Q: How does a nanobody grip a surface made mostly of strands, where charged side chains lie among valines, threonines and a tryptophan? It has to cover the greasy parts without leaving buried polar groups unpaired. The target is a subtilisin inhibitor domain-containing protein from Nonomuraea, possibly just one domain of it.

Target sequence: MRAIKILALTGAFMMAATAPALAEQRPRSSLKVAVTVADTAKTVRLTCDRDGGDHPTPRAACRLLRAVKGRPARLEVRKNPICTKEFRPHTVEIWGAWRGKPVRFTKTYSNACLMKAAGGAVFTL

Starting nanobody: QLQLVESGGGLVQAGGSMRLSCAASRNIRNLVLGWHRQAPGKQRELVAKIWDDFTMYADSVKGRFTISRDNTKNTVYLQMNSLKVEDTAVYYCAALESGEWKLYWGQGTQVTVSS

Predicted structure:
Amino acid sequence: MRAIKILALTGAFMMAATAPALAEQRPRSSLKVAVTVADTAKTVRLTCDRDGGDHPTPRAACRLLRAVKGRPARLEVRKNPICTKEFRPHTVEIWGAWRGKPVRFTKTYSNACLMKAAGGAVFTL
Amino acid sequence: QLQLVESGGGLVQAGGSMRLSCAASRNIRNLVLGWHRQAPGKQRELVAKIWDDFTMYADSVKGRFTISRDNTKNTVYLQMNSLKVEDTAVYYCAALESGEWKLYWGQGTQVTVSS
């Protein structure tokens, strides 16, 4: 009358991961930034925490986004900007994920100066 | 230069399904691809868009429409289920090329939903 206890070695299953081809785990912060003006548009990919993508200034853009915890609506790089009153609407769209959470932002600025005053490097494509 | 050609439109009964296709003249891997529609007397509106595996939908189509892509065929799709008369429109394929100030449009395909 005695059950032998098999000591389960919880030795870490080192996943001999066939991690699927190291098929890249998508960065947890991966954003599409688009600016539309009149009948044309430009879009870039911005990754953060490994700052990159084809955004022209990924490190500066990611620094700004980190300062607002990934909330593009809170971007205000310059307060009280001195801008012309030119009316040439610029629509910014940002969508994707920030540290695994969905991001969706859309705002139209009356001109490029106001757009850049709000978003700085983030919106400067 | 990028050319986009839509197909798959036509007449369908309300509650039915339809799949639109948009063939691109070159590689679509790094494009933002989308569908827009224009109903009679209305302005063109976004329906859905995709880049990589991120998608966005207009509220009016969420849960009924699905955008997808096949990079090997340079094709983007719009699966439309539970169609309503209000979905009647010309549907346009659109593409944004990364790093360029250029927005490409197809010629459109008519979708007509009859009651």

A: At the start, the binder's CDR2 sits around target Trp95, while its CDR3 runs along target Thr40 to Thr43. All structures and binding effects here are computed, not measured.

Q: Binder Trp51 rests against target Ser30, Leu31, Lys32, Arg45 and Trp95, and binder Asp53 forms a salt bridge with target Arg26. Does Trp51Gln with Asp53Leu leave binding intact?

A: No, it is predicted to impair binding severely. No reliable pose emerges. Losing a broad ring and a charge pair could each hurt, but their effects cannot be separated here.

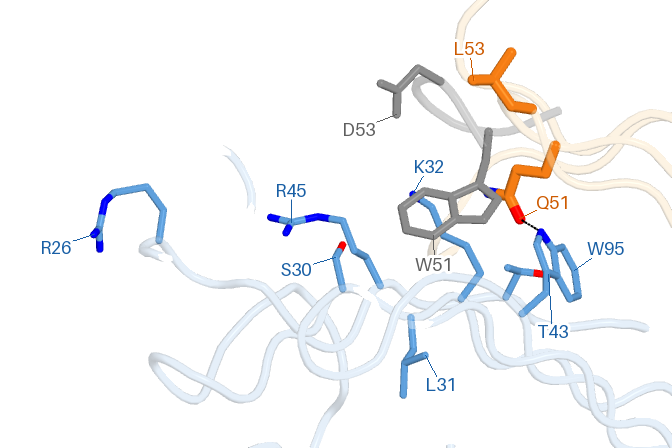
Trp51Gln and Asp53Leu near target Arg26, Lys32 and Trp95, with old side chains gray, new ones orange and target residues blue. Each close-up shows one of several predicted models, with close polar atoms joined by dashes; a bond that most other predictions lack is treated as absent in the text.

Q: Binder Met56 touches target Trp95 and Arg104. Does Met56Arg, together with Trp51Phe, push affinity up or down?

A: Down, by prediction, and the candidate cannot be placed with confidence. Arginine might be unwelcome near target Arg104, though the smaller ring could also contribute.

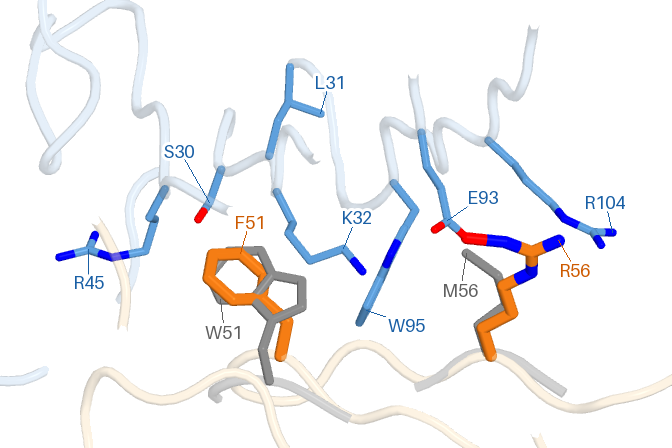
Trp51Phe and Met56Arg near target Lys32, Trp95 and Arg104.

Q: How would Trp51Val alone, removing the ring that lies against target Lys32 and Trp95, change the interaction?

A: It would be expected to weaken it. The pose is uncertain, but valine is probably too short to cover the same surface.

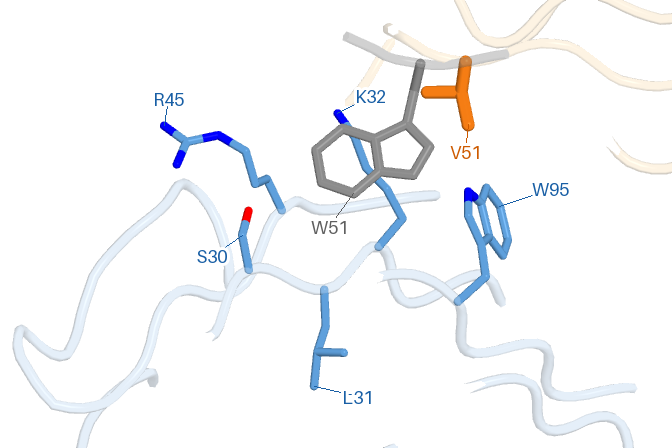
Trp51Val near target Lys32, Arg45 and Trp95.

Q: Binder Leu103, in CDR3, only grazes target Asp39, Thr40 and Ala41. Characterise the effect of Leu103Ile.

A: Favourable: predicted binding improves, making this the best design so far. Isoleucine settles against target Thr40 and Ala41, perhaps because branching nearer the backbone puts its bulk within their reach.

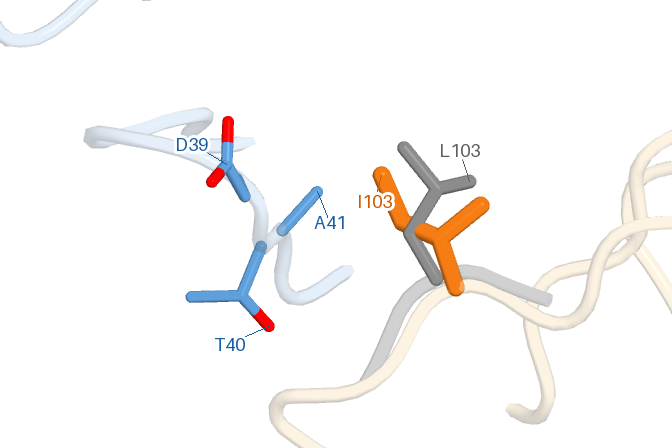
Leu103Ile beside target Asp39, Thr40 and Ala41.

Q: With Ile103 carried forward, binder Trp51 touches target Leu31, Lys32, Arg45 and Trp95, Met56 touches target Trp95 and Arg104, and Leu96 in CDR3 touches target Ala41 and Thr43. Do Trp51Phe, Met56Leu and Leu96Asn leave binding intact?

A: Yes, and predicted binding improves greatly, so all three are kept. Phe51 lies against target Lys32, Thr43 and Arg45, Leu56 meets target Glu93 and Trp95, and Asn96 hydrogen-bonds to target Thr43. Elsewhere, binder Asn30 gains a hydrogen bond to target Arg45 and binder Asp52 a salt bridge to target Lys32, while binder Val32 and Phe54 stop packing against target Trp95. The interface seems to resettle around better polar pairing, though no single change can take the credit.

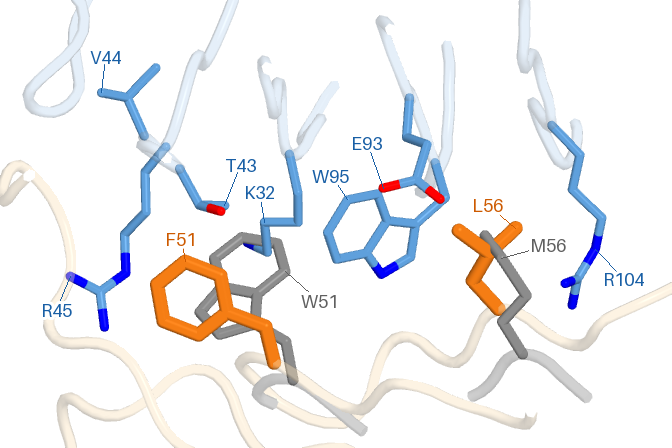
Trp51Phe and Met56Leu near target Lys32, Thr43, Arg45, Glu93 and Trp95.

Q: Binder Phe54 now touches target Ser30, Lys32 and Gly96, with a backbone hydrogen bond to target Trp95. Ser98 hydrogen-bonds to target Asp54, and Glu100 skims target Ala41 and Lys42. Do Phe54Lys, Ser98Tyr and Glu100Asp push affinity up or down?

A: Sharply down, in the prediction. Lys54 touches target Trp95 and Asp100 stays peripheral. Tyr98 lies along target Thr43 to Arg45, giving up serine's hydrogen bond, and binder Trp101 loses its backbone bond to target Thr40. The new packing may not repay those losses.

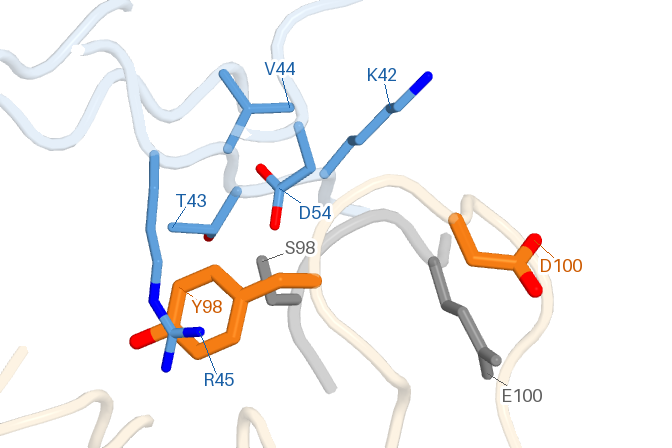
Ser98Tyr and Glu100Asp near target Lys42, Thr43, Arg45 and Asp54.

Q: How would Glu100Gln, at the fringe of target Ala41 and Lys42, change the interaction?

A: It likely wouldn't, going by the prediction. Glutamine makes the same faint contact, suggesting the charge matters little. The best design so far keeps glutamate.

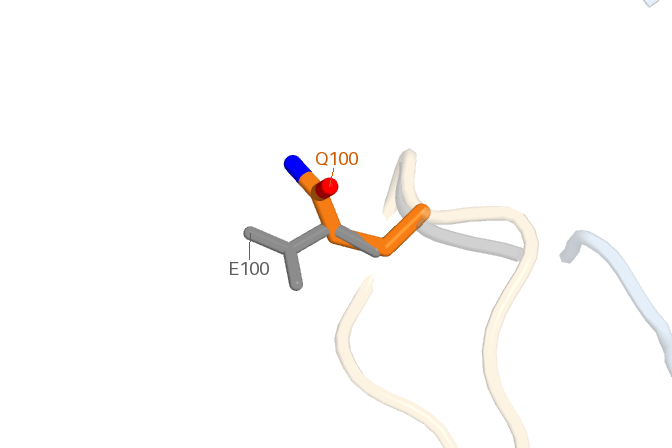
Glu100Gln, with no target residue near enough to be drawn.

Q: Binder Phe51 sits against target Lys32, Thr43 and Arg45. Characterise the effect of Phe51Tyr.

A: Very unfavourable: modelled binding suffers badly. The ring loses target Arg45, as do binder Asn30 and Asp52, and binder Phe54 loses its backbone bond to target Trp95. The added hydroxyl apparently cannot fit without disturbing its neighbours.

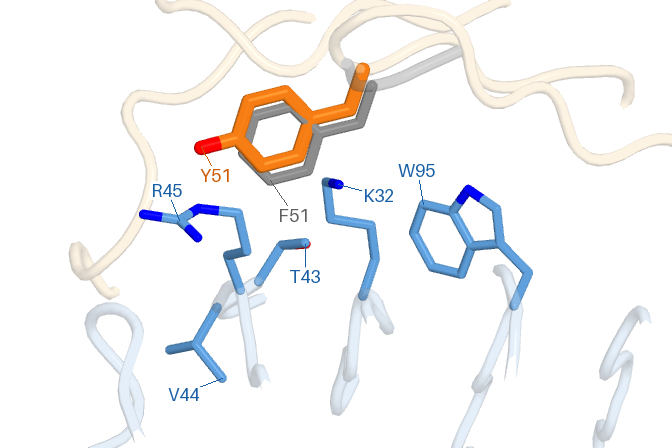
Phe51Tyr near target Lys32, Thr43 and Arg45.

Q: Binder Lys49 pairs with target Glu93 and leans on target Trp95. Binder Trp101 covers target Val35, Val37 and Thr40 to Lys42. Do Lys49His and Trp101Tyr leave binding intact?

A: No, they are predicted to impair it greatly, leaving no dependable pose. Histidine is shorter than lysine and mostly neutral, and tyrosine is smaller than tryptophan, so either could weaken an anchor.

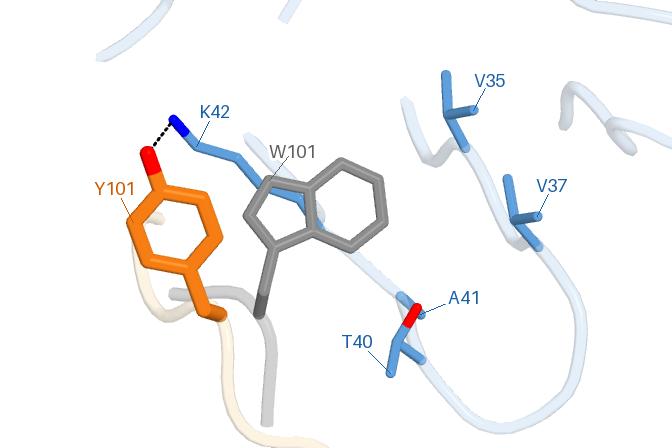
Trp101Tyr near target Val35, Val37 and Lys42.

Q: Binder Leu56 contacts target Glu93 and Trp95, while Thr55 just brushes target Trp95 and Glu100 target Ala41 and Lys42. Do Thr55Ala, Leu56Ser and Glu100Gln move affinity up or down?

A: Far down, as computed. Ala55 and Gln100 remain marginal, and Ser56 scarcely reaches target Arg104. Glu100Gln is neutral alone, so lost leucine packing is a plausible cause, although Thr55Ala may contribute.

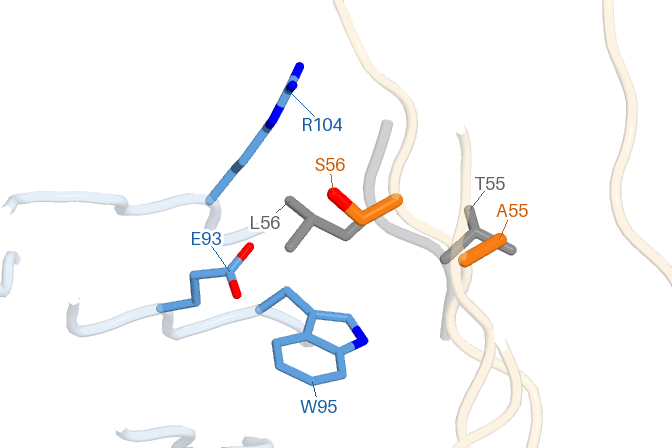
Leu56Ser and Thr55Ala near target Glu93, Trp95 and Arg104.

Q: How would Phe54Ser, taking the ring away from target Ser30, Lys32 and Gly96, change the interaction?

A: Predicted binding stays about the same, and the change is not kept. Serine loses the packing but retains the backbone bond to target Trp95, so the ring appears dispensable.

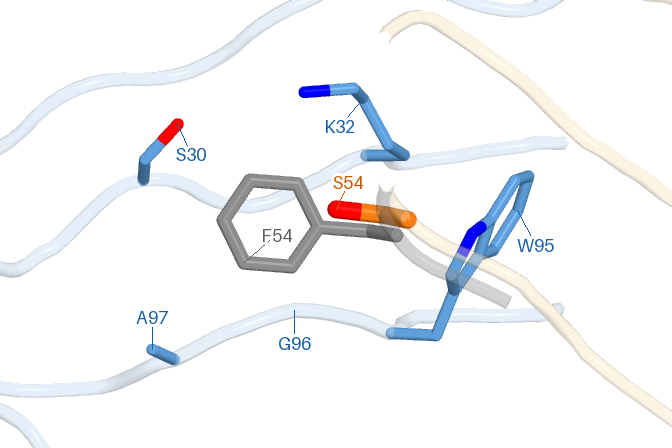
Phe54Ser near target Ser30, Lys32, Trp95 and Gly96.

Q: Binder Phe51 touches target Lys32, Thr43 and Arg45, Leu56 target Glu93 and Trp95, and Ile103 target Thr40 and Ala41. Characterise Phe51Trp, Leu56Arg and Ile103Leu together.

A: Strongly unfavourable for predicted binding. Trp51 trades target Arg45 for Trp95, Arg56 forms a salt bridge with target Glu93, and Leu103 meets target Asp39 and Thr40. Binder Asp52 and Phe54 lose their packing against target Lys32, and Phe54 also loses its backbone bond. A new salt bridge seems unable to offset this disruption.

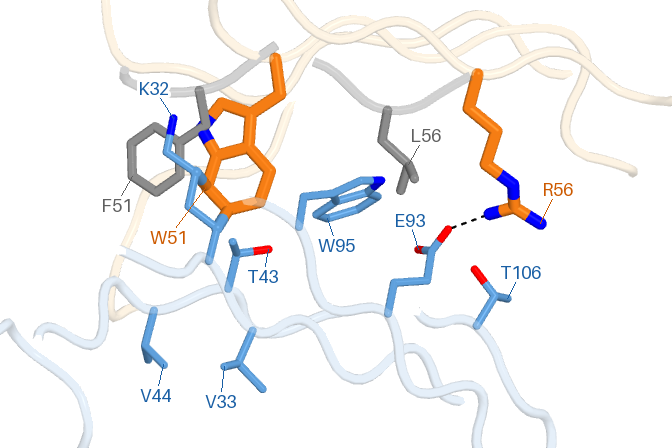
Phe51Trp and Leu56Arg near target Lys32, Thr43, Glu93 and Trp95.

Q: Binder Val32, in CDR1, touches target Thr43, and Phe51 and Leu56 sit as before. Do Val32Leu, Phe51Gln and Leu56Ile leave binding intact?

A: No, predicted binding falls steeply. Leu32 and Gln51 meet target Trp95 instead of Thr43, and Ile56 keeps only target Glu93. CDR3 gains hydrogen bonds, but binder positions 30 and 51 both lose target Arg45, which may matter more.

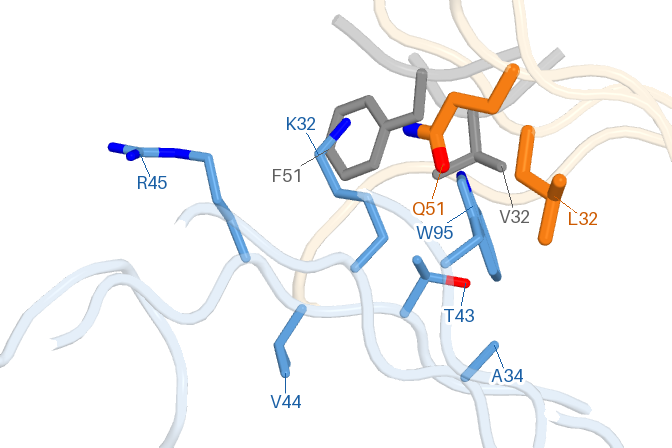
Phe51Gln and Val32Leu near target Lys32, Thr43, Arg45 and Trp95.

Q: Binder Asn96 hydrogen-bonds to target Thr43, and Leu56 adjoins target Glu93 and Trp95. Do Leu56Phe and Asn96Phe push affinity up or down?

A: A long way down, by prediction, with no trustworthy pose. Phenylalanine cannot make asparagine's side-chain hydrogen bonds, and either ring might crowd the interface.

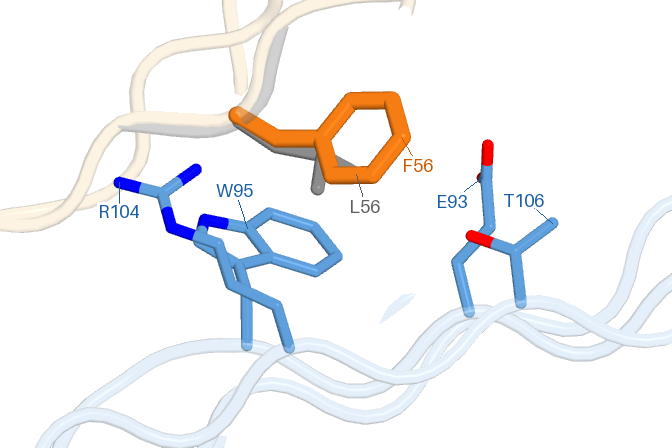
Leu56Phe, laid onto the earlier design's pose, near target Glu93, Trp95 and Arg104.

Q: Binder Asp52 forms salt bridges with target Lys32 and Arg45. How would Asp52Tyr change the interaction, along with Leu56Val and Asn96Thr at the two sites just discussed?

A: It would be expected to weaken greatly. The candidate's placement is uncertain. Removing the negative charge between two basic residues is a likely cost, but the other changes could hurt too.

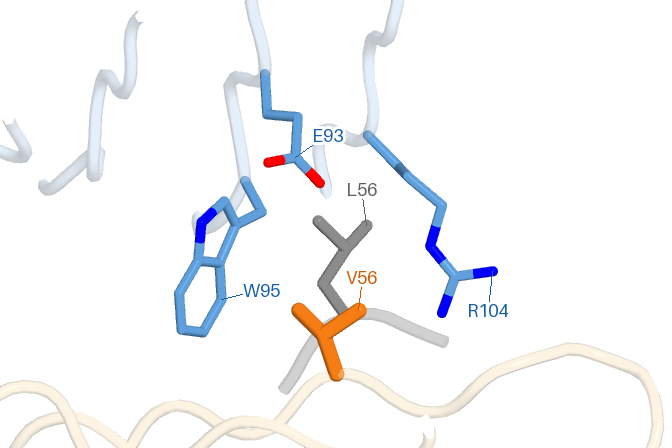
Leu56Val near target Glu93, Trp95 and Arg104.

Q: Characterise Asp52Asn, at that same link to target Lys32 and Arg45, combined with Thr55Ile, where threonine hardly reaches target Trp95.

A: Unfavourable: predicted binding suffers heavily. Asn52 only grazes target Lys32, and Ile55 stays peripheral. Binder Asn30 and Phe51 lose target Arg45, and Phe54 its backbone bond. Asparagine is shaped much like aspartate, which suggests the charge matters, though it is not changed alone.

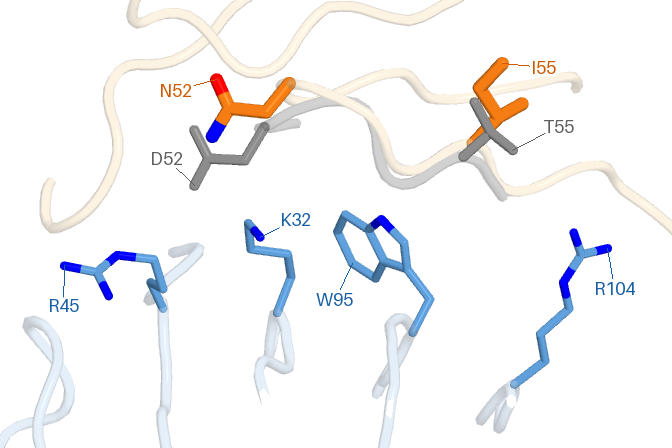
Asp52Asn and Thr55Ile near target Lys32, Arg45, Trp95 and Arg104.

Q: Binder Phe54 lies by target Lys32, Leu56 by target Glu93 and Trp95, and Trp101 across target Val35, Val37 and Thr40 to Lys42. Do Phe54Glu, Leu56Phe and Trp101Tyr leave binding intact?

A: No, modelled binding is much weaker. Glu54 pairs with target Lys32 and Phe56 extends to target Arg104 and Thr106, but Tyr101 retains only target Lys42. Uncovering the valine patch may outweigh the gains.

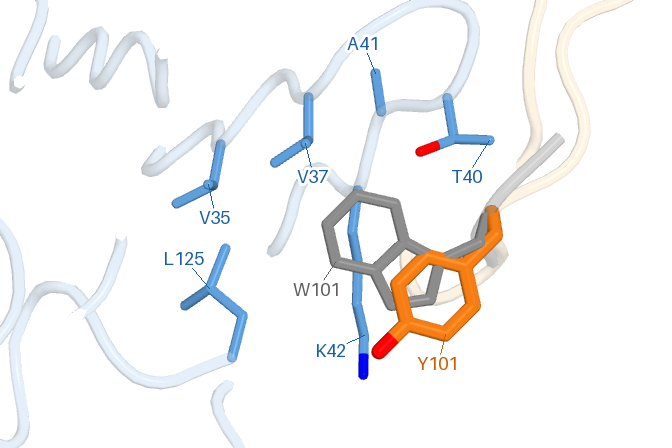
Trp101Tyr near target Val35, Val37, Lys42 and Leu125.

Q: With binder Leu56 against target Glu93 and Trp95, and Ser98 bonded to target Asp54, do Leu56Gln and Ser98Gln push affinity up or down?

A: Steeply down, in the prediction. Gln56 hydrogen-bonds to target Glu93 and Gln98 to target Asp54, yet binder Asn30, Phe51 and Asp52 all lose their hold on target Arg45. The longer side chains may shift the binder away from it.

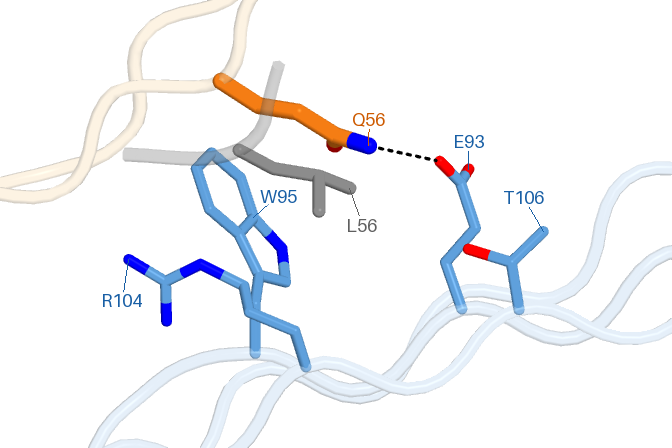
Leu56Gln near target Glu93, Trp95 and Arg104.

Q: Binder Val32 touches target Thr43, and Glu100 skirts target Ala41 and Lys42. How would Val32Ala with Glu100Gln change the interaction?

A: They are predicted to strengthen it, and both are kept. Ala32 still touches target Thr43 and Gln100 remains marginal, while binder Asn96 gains packing against target Ala41 and Lys42 and a bond to the backbone of target Thr43. Since Glu100Gln alone is neutral, alanine is the likelier cause, perhaps letting CDR3 settle closer.

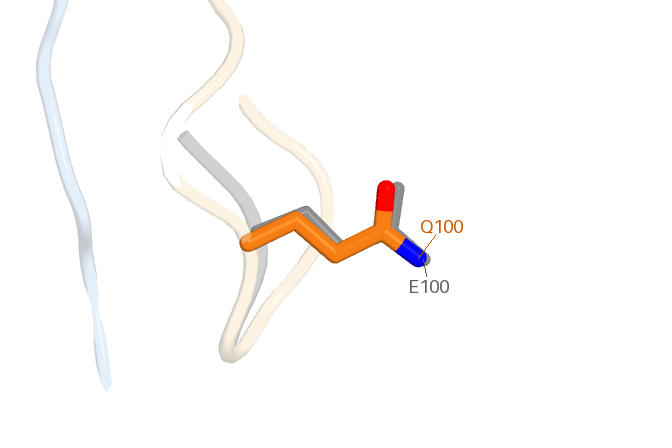
Glu100Gln, with no target residue within drawing distance.

Q: Which design is best overall?

A: The one carrying Val32Ala, Trp51Phe, Met56Leu, Leu96Asn, Glu100Gln and Leu103Ile. It is predicted to bind far better than the start, with a confidently modelled interface.

Final sequence: QLQLVESGGGLVQAGGSMRLSCAASRNIRNLALGWHRQAPGKQRELVAKIFDDFTLYADSVKGRFTISRDNTKNTVYLQMNSLKVEDTAVYYCAANESGQWKIYWGQGTQVTVSS

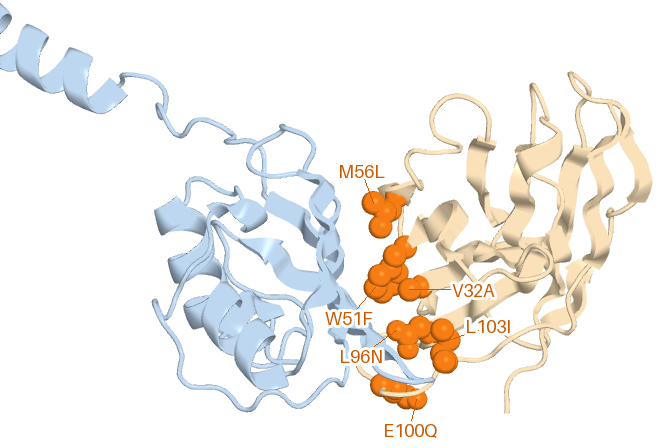
The whole final complex, with the target pale blue, the binder pale orange and side chains that differ from the start as orange spheres.

Q: What does this target want from a binder?

A: Around target Lys32 and Arg45, the predictions favor phenylalanine at binder position 51, a negative charge at 52 and a hydrogen-bonding asparagine at 30. Around target Glu93 and Trp95, they favor lysine at binder position 49 and leucine at 56. Along target Thr40 to Thr43, they favor backbone pairing with CDR3, supported by binder Asn96, Ile103 and a small residue at 32. Binder Trp101 covers the target's valine patch, and Ser98 bonds to target Asp54. Many of these preferences rest on contacts or combined changes, so they are tentative.

Binder position 54 tolerates serine, and 100 tolerates glutamine. The predictions argue against tyrosine or valine at 51 and, less directly, against neutralising 52, shrinking 101 or replacing leucine at 56. They also disfavor new contacts that come at the expense of those around target Arg45.